# Antibody Fv variants against a bacterial metallothionein

The antibody covers a surface of bacterial metallothionein made mostly of loops and short strands. It includes two adjacent phenylalanines, a strand with backbone available for hydrogen bonding, and nearby cysteine-bearing loops. All structures and binding outcomes here come from computational prediction, not measurement.

Target sequence: MSMTTAILESTLTCPQCGHARQETMPTDACQFFYECERCKTVLSPKAGDCCVFCSYGTVKCPPMQAQRGCCG

Starting Fv: VH: QVQLQQSGPRLVRPSQTLSLTCAISGDSITSSNSMWSWIRQSPSRGLEWLGRTKVSGFRFDDYAVSVKSRITVNPDTSRNQFTLQLNSVTPEDTALYYCARLYYEEEIIVLYFDYWGQGTLVTVSS VL: QSALTQPASVSGSPGQSITISCTGTSSGTVADNPLSWYQQHPDKAPKVLLYEVTKRPSGVSSRFSGSKSGNTASLTISGLQAEDQADYHCSSLLKNNEQVFGGGTKLTVL

This is the structural model for those sequences.
Amino acid sequence: MSMTTAILESTLTCPQCGHARQETMPTDACQFFYECERCKTVLSPKAGDCCVFCSYGTVKCPPMQAQRGCCG
Amino acid sequence: QVQLQQSGPRLVRPSQTLSLTCAISGDSITSSNSMWSWIRQSPSRGLEWLGRTKVSGFRFDDYAVSVKSRITVNPDTSRNQFTLQLNSVTPEDTALYYCARLYYEEEIIVLYFDYWGQGTLVTVSS
Amino acid sequence: QSALTQPASVSGSPGQSITISCTGTSSGTVADNPLSWYQQHPDKAPKVLLYEVTKRPSGVSSRFSGSKSGNTASLTISGLQAEDQADYHCSSLLKNNEQVFGGGTKLTVL
């Protein structure tokens, strides 16, 4: 049995300007679009990733941590 | 040329499910730079985004908080179409419903609705 | 209430320029760069005029231009023509990835 809850915090690093920000990840929705607060570039996941946290964050999104696959 | 053709009933009774279909021609529902969306319009609320689905790669669905408990957007890849299902409707759901393609470019966002269906006026009443 | 605020109506005469504003009502909840503008004639679906604040899709007249200052984006229509009489809507993303539309602006060409 698992007694571990999902890690909800991830540091997302903007690939355009390098700005890093700690974000609390949604558990009941995938974050597909993300606007960097510094350079205002809107990000989407890299090919093969389902959310911006999987592409640019320090921790996979909660569905991936639970091994259910992202969003479906 | 991409075209979105809507179909579905114009009158739905309260508490029933509103179901609309959007058929896609000139593009594939599995297109990698597209999300397929439903937007409605009423005099009191203007244009109101309801939700979208992305079919290519990982399936991704996203819904407006205001309808999230009642809505499903379902792709049908074999028929190249997608549907809106909105459960437990009330007269407040009376509106002109549009389907639309949300176009985006990966990594450096270009994001806008470039093709729209013709609109379906749905009245919810007894 | 929408997170994007537009004036309810504007008017202008043929040949003039007019500007329609779109202002975020909650600082930090509406994304700045994915702001788009739509033209909607009566009984027709909306049609995109601008995306990414200033960019025009192929086939859209250069009479339509966009700008942004602070949390207010602007659509400017130069050389106003009778055919420009329509409703105009702005749209952008919220942080939770919902799409939001402004309340719309009715443009009357006098």
């Amino acid at each position: 049995m698992s007694m571990t809850t999902a890690i909800l915090e991830s540091t997302l690093t903007c690939p355009q300007c390098g700005h890093a920000r700690q974000e609390t990840m949604p558990t009941d929705a995938c974050q597909f679009f993300y606007e960097c607060e510094r350079c205002k570039t809107v990000l989407s996941p890299k090919a093969g990733d389902c959310c911006v946290f999987c592409s640019y964050g320090t921790v996979k999104c909660p569905p991936m941590q639970a091994q259910r696959g992202c969003c479906g | 040329q991409v075209q979105l053709q809507q179909s579905g009933p114009r009158l739905v009774r309260p508490s029933q499910t509103l179901s609309l279909t959007c058929a896609i021609s000139g593009d594939s529902i599995t297109s990698s730079n597209s999300m397929w969306s439903w937007i409605r319009q009423s005099p009191s609320r203007g244009l109101e985004w309801l939700g979208r689905t992305k079919v290519s790669g990982f399936r991704f669905d996203d819904y407006a908080v205001s309808v999230k408990s009642r809505i499903t957007v379902n792709p049908d890849t074999s028929r190249n179409q997608f549907t809106l299902q909105l459960n437990s409707v009330t007269p407040e759901d009376t509106a002109l419903y549009y389907c639309a393609r949300l176009y985006y470019e990966e990594e450096i966002i270009v994001l806008y609705f470039d093709y729209w269906g013709q609109g379906t006026l749905v009245t919810v009443s007894s | 209430q929408s997170a994007l605020t537009q004036p309810a109506s504007v008017s202008g005469s043929p040949g003039q320029s007019i500007t329609i504003s779109c202002t975020g009502t909650s600082s930090g909840t509406v994304a700045d760069n994915p702001l788009s503008w739509y033209q909607q004639h009566p009984d027709k679906a909306p049609k995109v005029l601008l995306y990414e604040v200033t960019k025009r899709p192929s086939g859209v007249s250069s009479r339509f231009s966009g700008s942004k200052s602070g949390n207010t984006a602007s659509l400017t229509i130069s050389g106003l023509q009778a055919e420009d009489q329509a409703d105009y809507h702005c749209s952008s993303l919220l942080k939770n990835n919902e799409q939001v539309f402004g309340g719309g602006t009715k443009l009357t060409v006098l």

Antibody residues are marked HC (heavy chain) or LC (light chain) and numbered sequentially along each chain; unmarked residues belong to the target. Each candidate is made from, and compared with, the parent, meaning the best design so far.

Candidate 1. LC N97->D, in CDR-L3, is expected to reduce affinity. The asparagine hydrogen-bonds to the backbone of target F32 and F33 and rests against F33, whereas the aspartate variant cannot be placed reliably. Aspartate has a similar shape but adds a charge and lacks the amide donor, which this backbone probably needs.

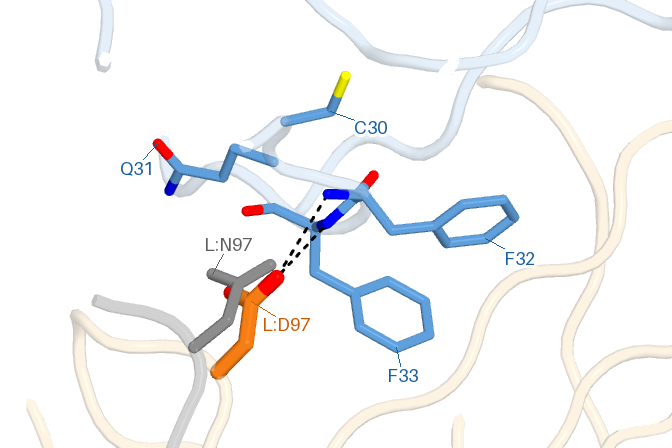
LC N97->D beside target C30, Q31, F32 and F33, with the old side chain gray, the new one orange and target residues blue. Only one of the repeated predictions is pictured each time, with dashes for its possible hydrogen bonds; the text goes by what most predictions agree on, which may be fewer bonds.

Candidate 2. With LC A31->E, in CDR-L1, computed binding goes down sharply. The alanine lies against target E35, and the variant has no dependable bound arrangement. A longer, negatively charged side chain next to that glutamate plausibly causes repulsion.

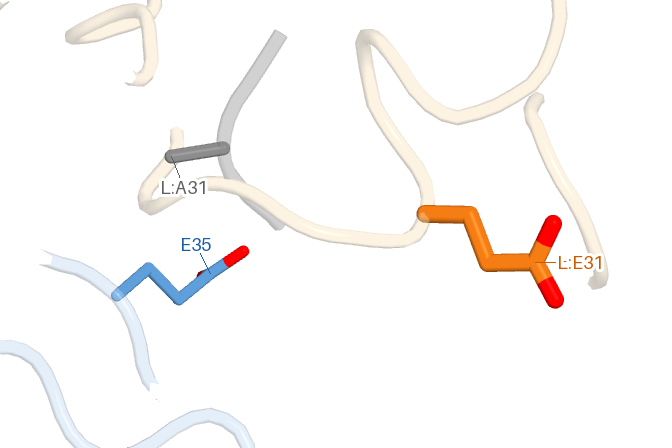
LC A31->E near target E35, with the variant overlaid on the parent's pose.

Candidate 3. HC I108->V, in CDR-H3, leaves predicted binding about the same. The isoleucine only grazes target Q16, T41 and V42, and the shorter valine makes no consistent contact. HC I109 picks up contact with T41, while HC E107 loses a backbone hydrogen bond to S44. The removed methyl group appears to matter little, and the parent stays.

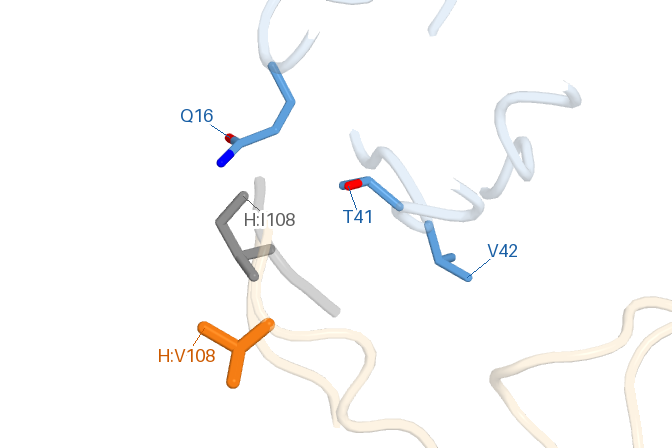
HC I108->V with target Q16, T41 and V42.

Candidate 4. HC F58->H, in CDR-H2, performs much like the parent in silico. Phenylalanine lies across target G48, D49 and C50, while histidine meets C50 and C70. This loop surface seems to accept a smaller, more polar ring without rewarding it, and the substitution is not kept.

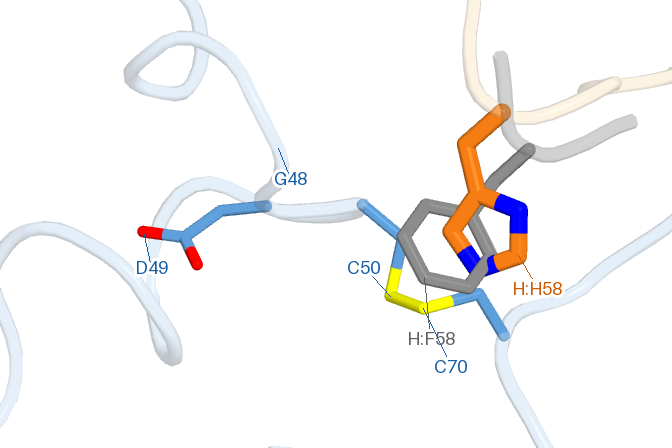
HC F58->H with target G48, D49, C50 and C70.

Candidate 5. HC F60->Y, in CDR-H2, is expected to enhance affinity. Both rings sit against target C30 and F32, and the added hydroxyl shows no hydrogen bond to the target. Elsewhere, HC I109 gains contact with L43 and S44, HC Y104 loses contact with F33, and LC K95 is no longer near the like-charged R21. The benefit may come from these indirect shifts. This candidate becomes the parent.

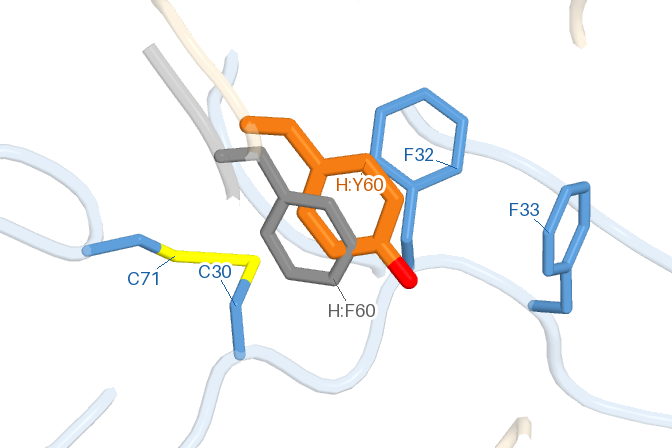
HC F60->Y with target C30, F32, F33 and C71.

Candidate 6. After HC Y60->L, computed binding is essentially unchanged. Leucine keeps the contact with target F32 but gives up C30. HC Y104 regains F33, LC K95 again approaches R21, and HC E107 loses contact with K46. An aliphatic side chain can apparently stand in for the ring, though the parent retains tyrosine.

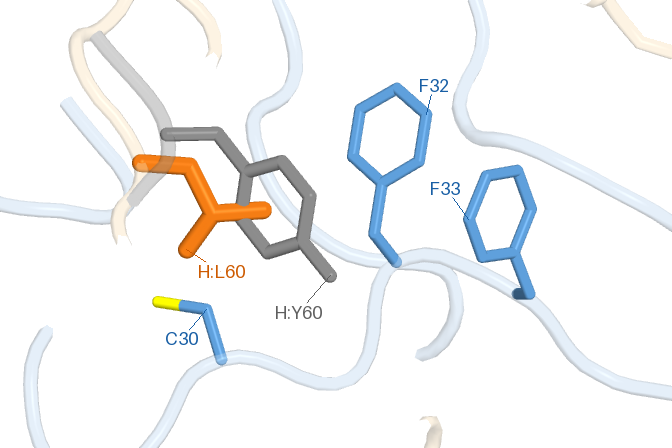
HC Y60->L with target C30, F32 and F33.

Candidate 7. HC Y60->D makes predicted binding far weaker. Tyrosine covers target C30 and F32, but with aspartate the prediction settles on no trustworthy complex. Since phenylalanine, tyrosine and leucine are all accommodated, the likely problem is a short, charged group where F32 needs a hydrophobic partner.

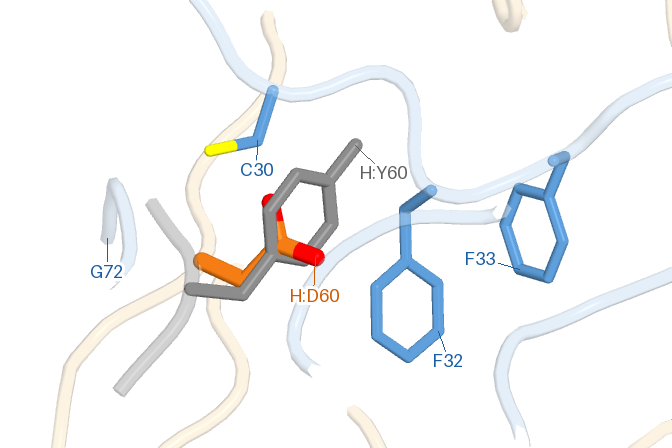
HC Y60->D with target C30, F32, F33 and G72.

Candidate 8. LC N97->Q outperforms the parent in silico. Glutamine preserves the hydrogen bonds to the backbone of target F32 and F33, adds one to the backbone of C30, and leans on Q31 instead of F33. HC R52 now meets F33. In CDR-L1, LC A31 loses its contact with E35, LC D32 its salt bridge to K40, and LC N33 its backbone hydrogen bond to E35. Unlike aspartate, glutamine retains a neutral amide, and its longer reach may outweigh those losses. The substitution is carried forward.

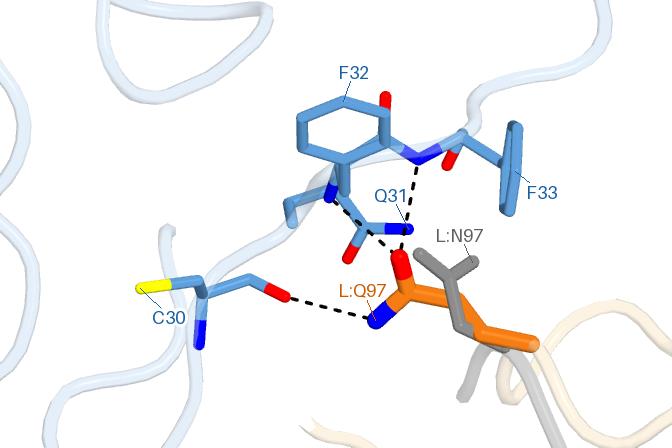
LC N97->Q with target C30, Q31, F32 and F33.

Candidate 9. With HC I109->V, in CDR-H3, computed binding goes up. Both residues nestle against target F33, V42, L43 and S44 and form a main-chain hydrogen bond with V42. The only other difference is that LC Q97 leaves Q31, so the contacts do not explain the gain. Valine may fit more easily while keeping the beta-branched shape that suits strand pairing. This candidate is the new parent.

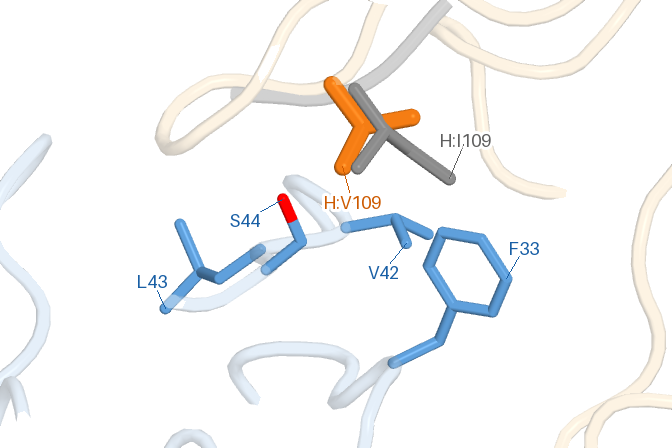
HC I109->V with target F33, V42, L43 and S44.

Candidate 10. HC V109->F is expected to reduce affinity greatly. The ring still touches target V42 and L43, but valine's contacts with F33 and S44 and its main-chain bond to V42 disappear. HC Y104 also loses a hydrogen bond to S44, HC Y60 trades F33 for C30, and LC Q97 returns to Q31. The ring is probably too bulky for the loop to lie close to the strand.

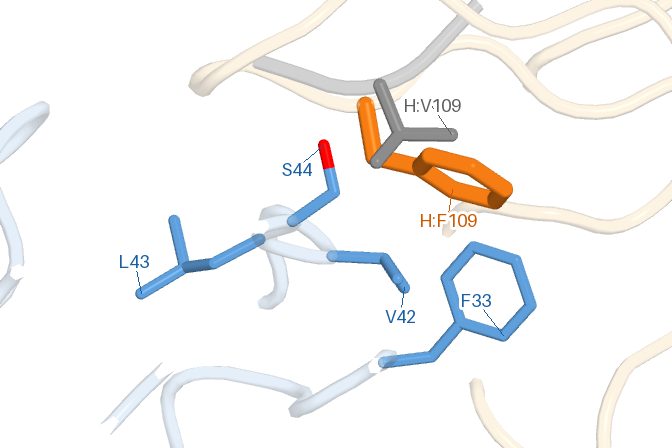
HC V109->F with target F33, V42, L43 and S44.

Candidate 11. HC V109->Y underperforms in silico by a wide margin. Tyrosine keeps both the contact and the main-chain bond with target V42 but loses F33, L43 and S44. The surrounding shifts seen with phenylalanine recur, and HC E105 gains a backbone hydrogen bond to S44. Backbone pairing seems insufficient when the side chain does not fit.

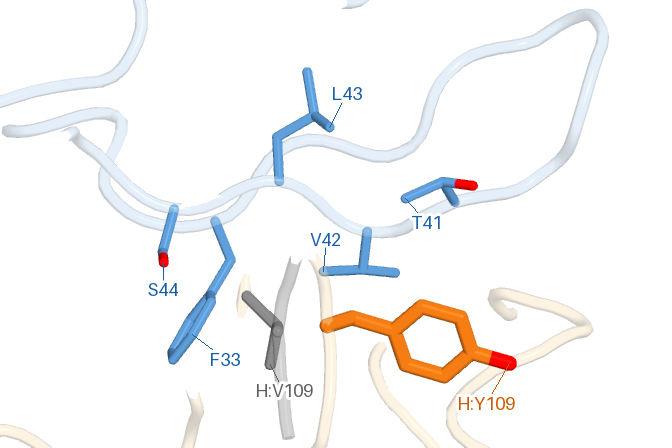
HC V109->Y with target F33, T41, V42, L43 and S44.

Candidate 12. For HC V109->P, predicted binding is much weaker. Proline touches only target V42 and forms no main-chain bond with it. The rest of the interface shifts as it does with tyrosine, and HC Y104 additionally loses F33. Bulk is an unlikely cause here: proline lacks a backbone NH and restricts the chain's shape, both of which could disrupt strand pairing. The parent keeps valine.

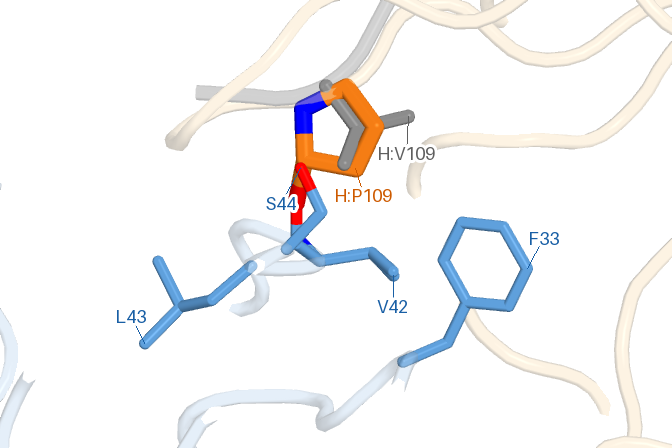
HC V109->P with target F33, V42, L43 and S44.

Candidate 13. LC T29->S, in CDR-L1, has little effect on computed binding. Threonine only brushes target E35 and K40, and serine has no lasting contact. The position appears too peripheral for a methyl group to count, and the parent is unchanged.

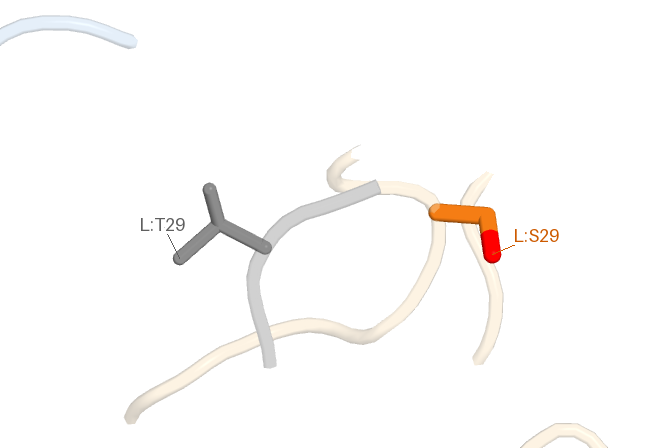
LC T29->S, with the parent overlaid on the variant's pose and no target residue near enough to draw.

Candidate 14. HC E106->S, in CDR-H3, is expected to leave affinity about where it is. Glutamate rests on target A47, whereas serine just skims S44 and P45. The glutamate has no salt bridge to the target, which may explain why its charge is dispensable. The substitution is not adopted.

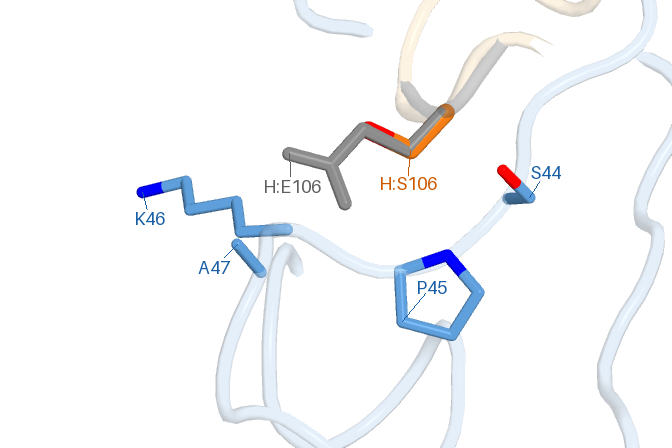
HC E106->S with target S44, P45, K46 and A47.

Candidate 15. LC A31->N roughly matches the parent in silico. In this parent, alanine is at the fringe of target E35, K40 and V42. Asparagine hydrogen-bonds to E35 and sits against both E35 and V42. The cost of removing water from these polar groups may cancel the new contacts, and alanine stays.

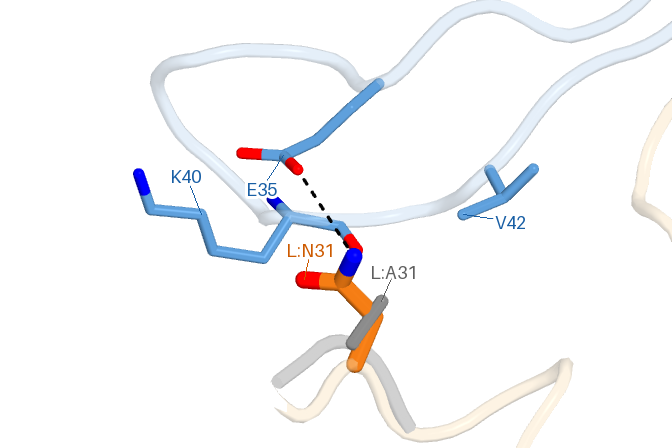
LC A31->N with target E35, K40 and V42.

The best design overall is candidate 9, which carries HC F60->Y + LC N97->Q + HC I109->V. Its predicted binding is far stronger than that of the starting Fv, and its interface is modelled with confidence.

Final Fv: VH: QVQLQQSGPRLVRPSQTLSLTCAISGDSITSSNSMWSWIRQSPSRGLEWLGRTKVSGFRYDDYAVSVKSRITVNPDTSRNQFTLQLNSVTPEDTALYYCARLYYEEEIVVLYFDYWGQGTLVTVSS VL: QSALTQPASVSGSPGQSITISCTGTSSGTVADNPLSWYQQHPDKAPKVLLYEVTKRPSGVSSRFSGSKSGNTASLTISGLQAEDQADYHCSSLLKNQEQVFGGGTKLTVL

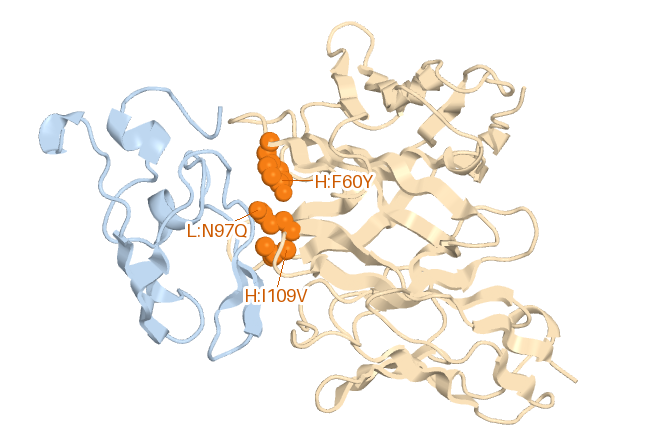
The final complex, with the target pale blue, the antibody pale orange and the side chains of HC F60->Y + LC N97->Q + HC I109->V as orange spheres.

The predictions favor a binder that surrounds target F32 and F33 with largely hydrophobic side chains and pairs CDR-H3 with the backbone from V42 to S44. HC M35, HC Y60 and HC Y104 meet both phenylalanines, with HC L111 and LC L93 closing around F33. HC V109 and HC E107 supply the main-chain pairing.

At HC 109, the preference is for a compact, beta-branched residue, with valine ahead of isoleucine. HC 60 calls for a sizeable hydrophobic side chain, with tyrosine ahead of phenylalanine and leucine about level with tyrosine. LC 97 is best served by a neutral amide, preferably glutamine, which reaches the backbone of C30 as well as that of F32 and F33. The substitutions tried at HC 58, HC 106, HC 108 and LC 29 make little computed difference. The predictions argue against aromatic rings or proline at HC 109, and against acidic residues at HC 60, LC 97 and LC 31.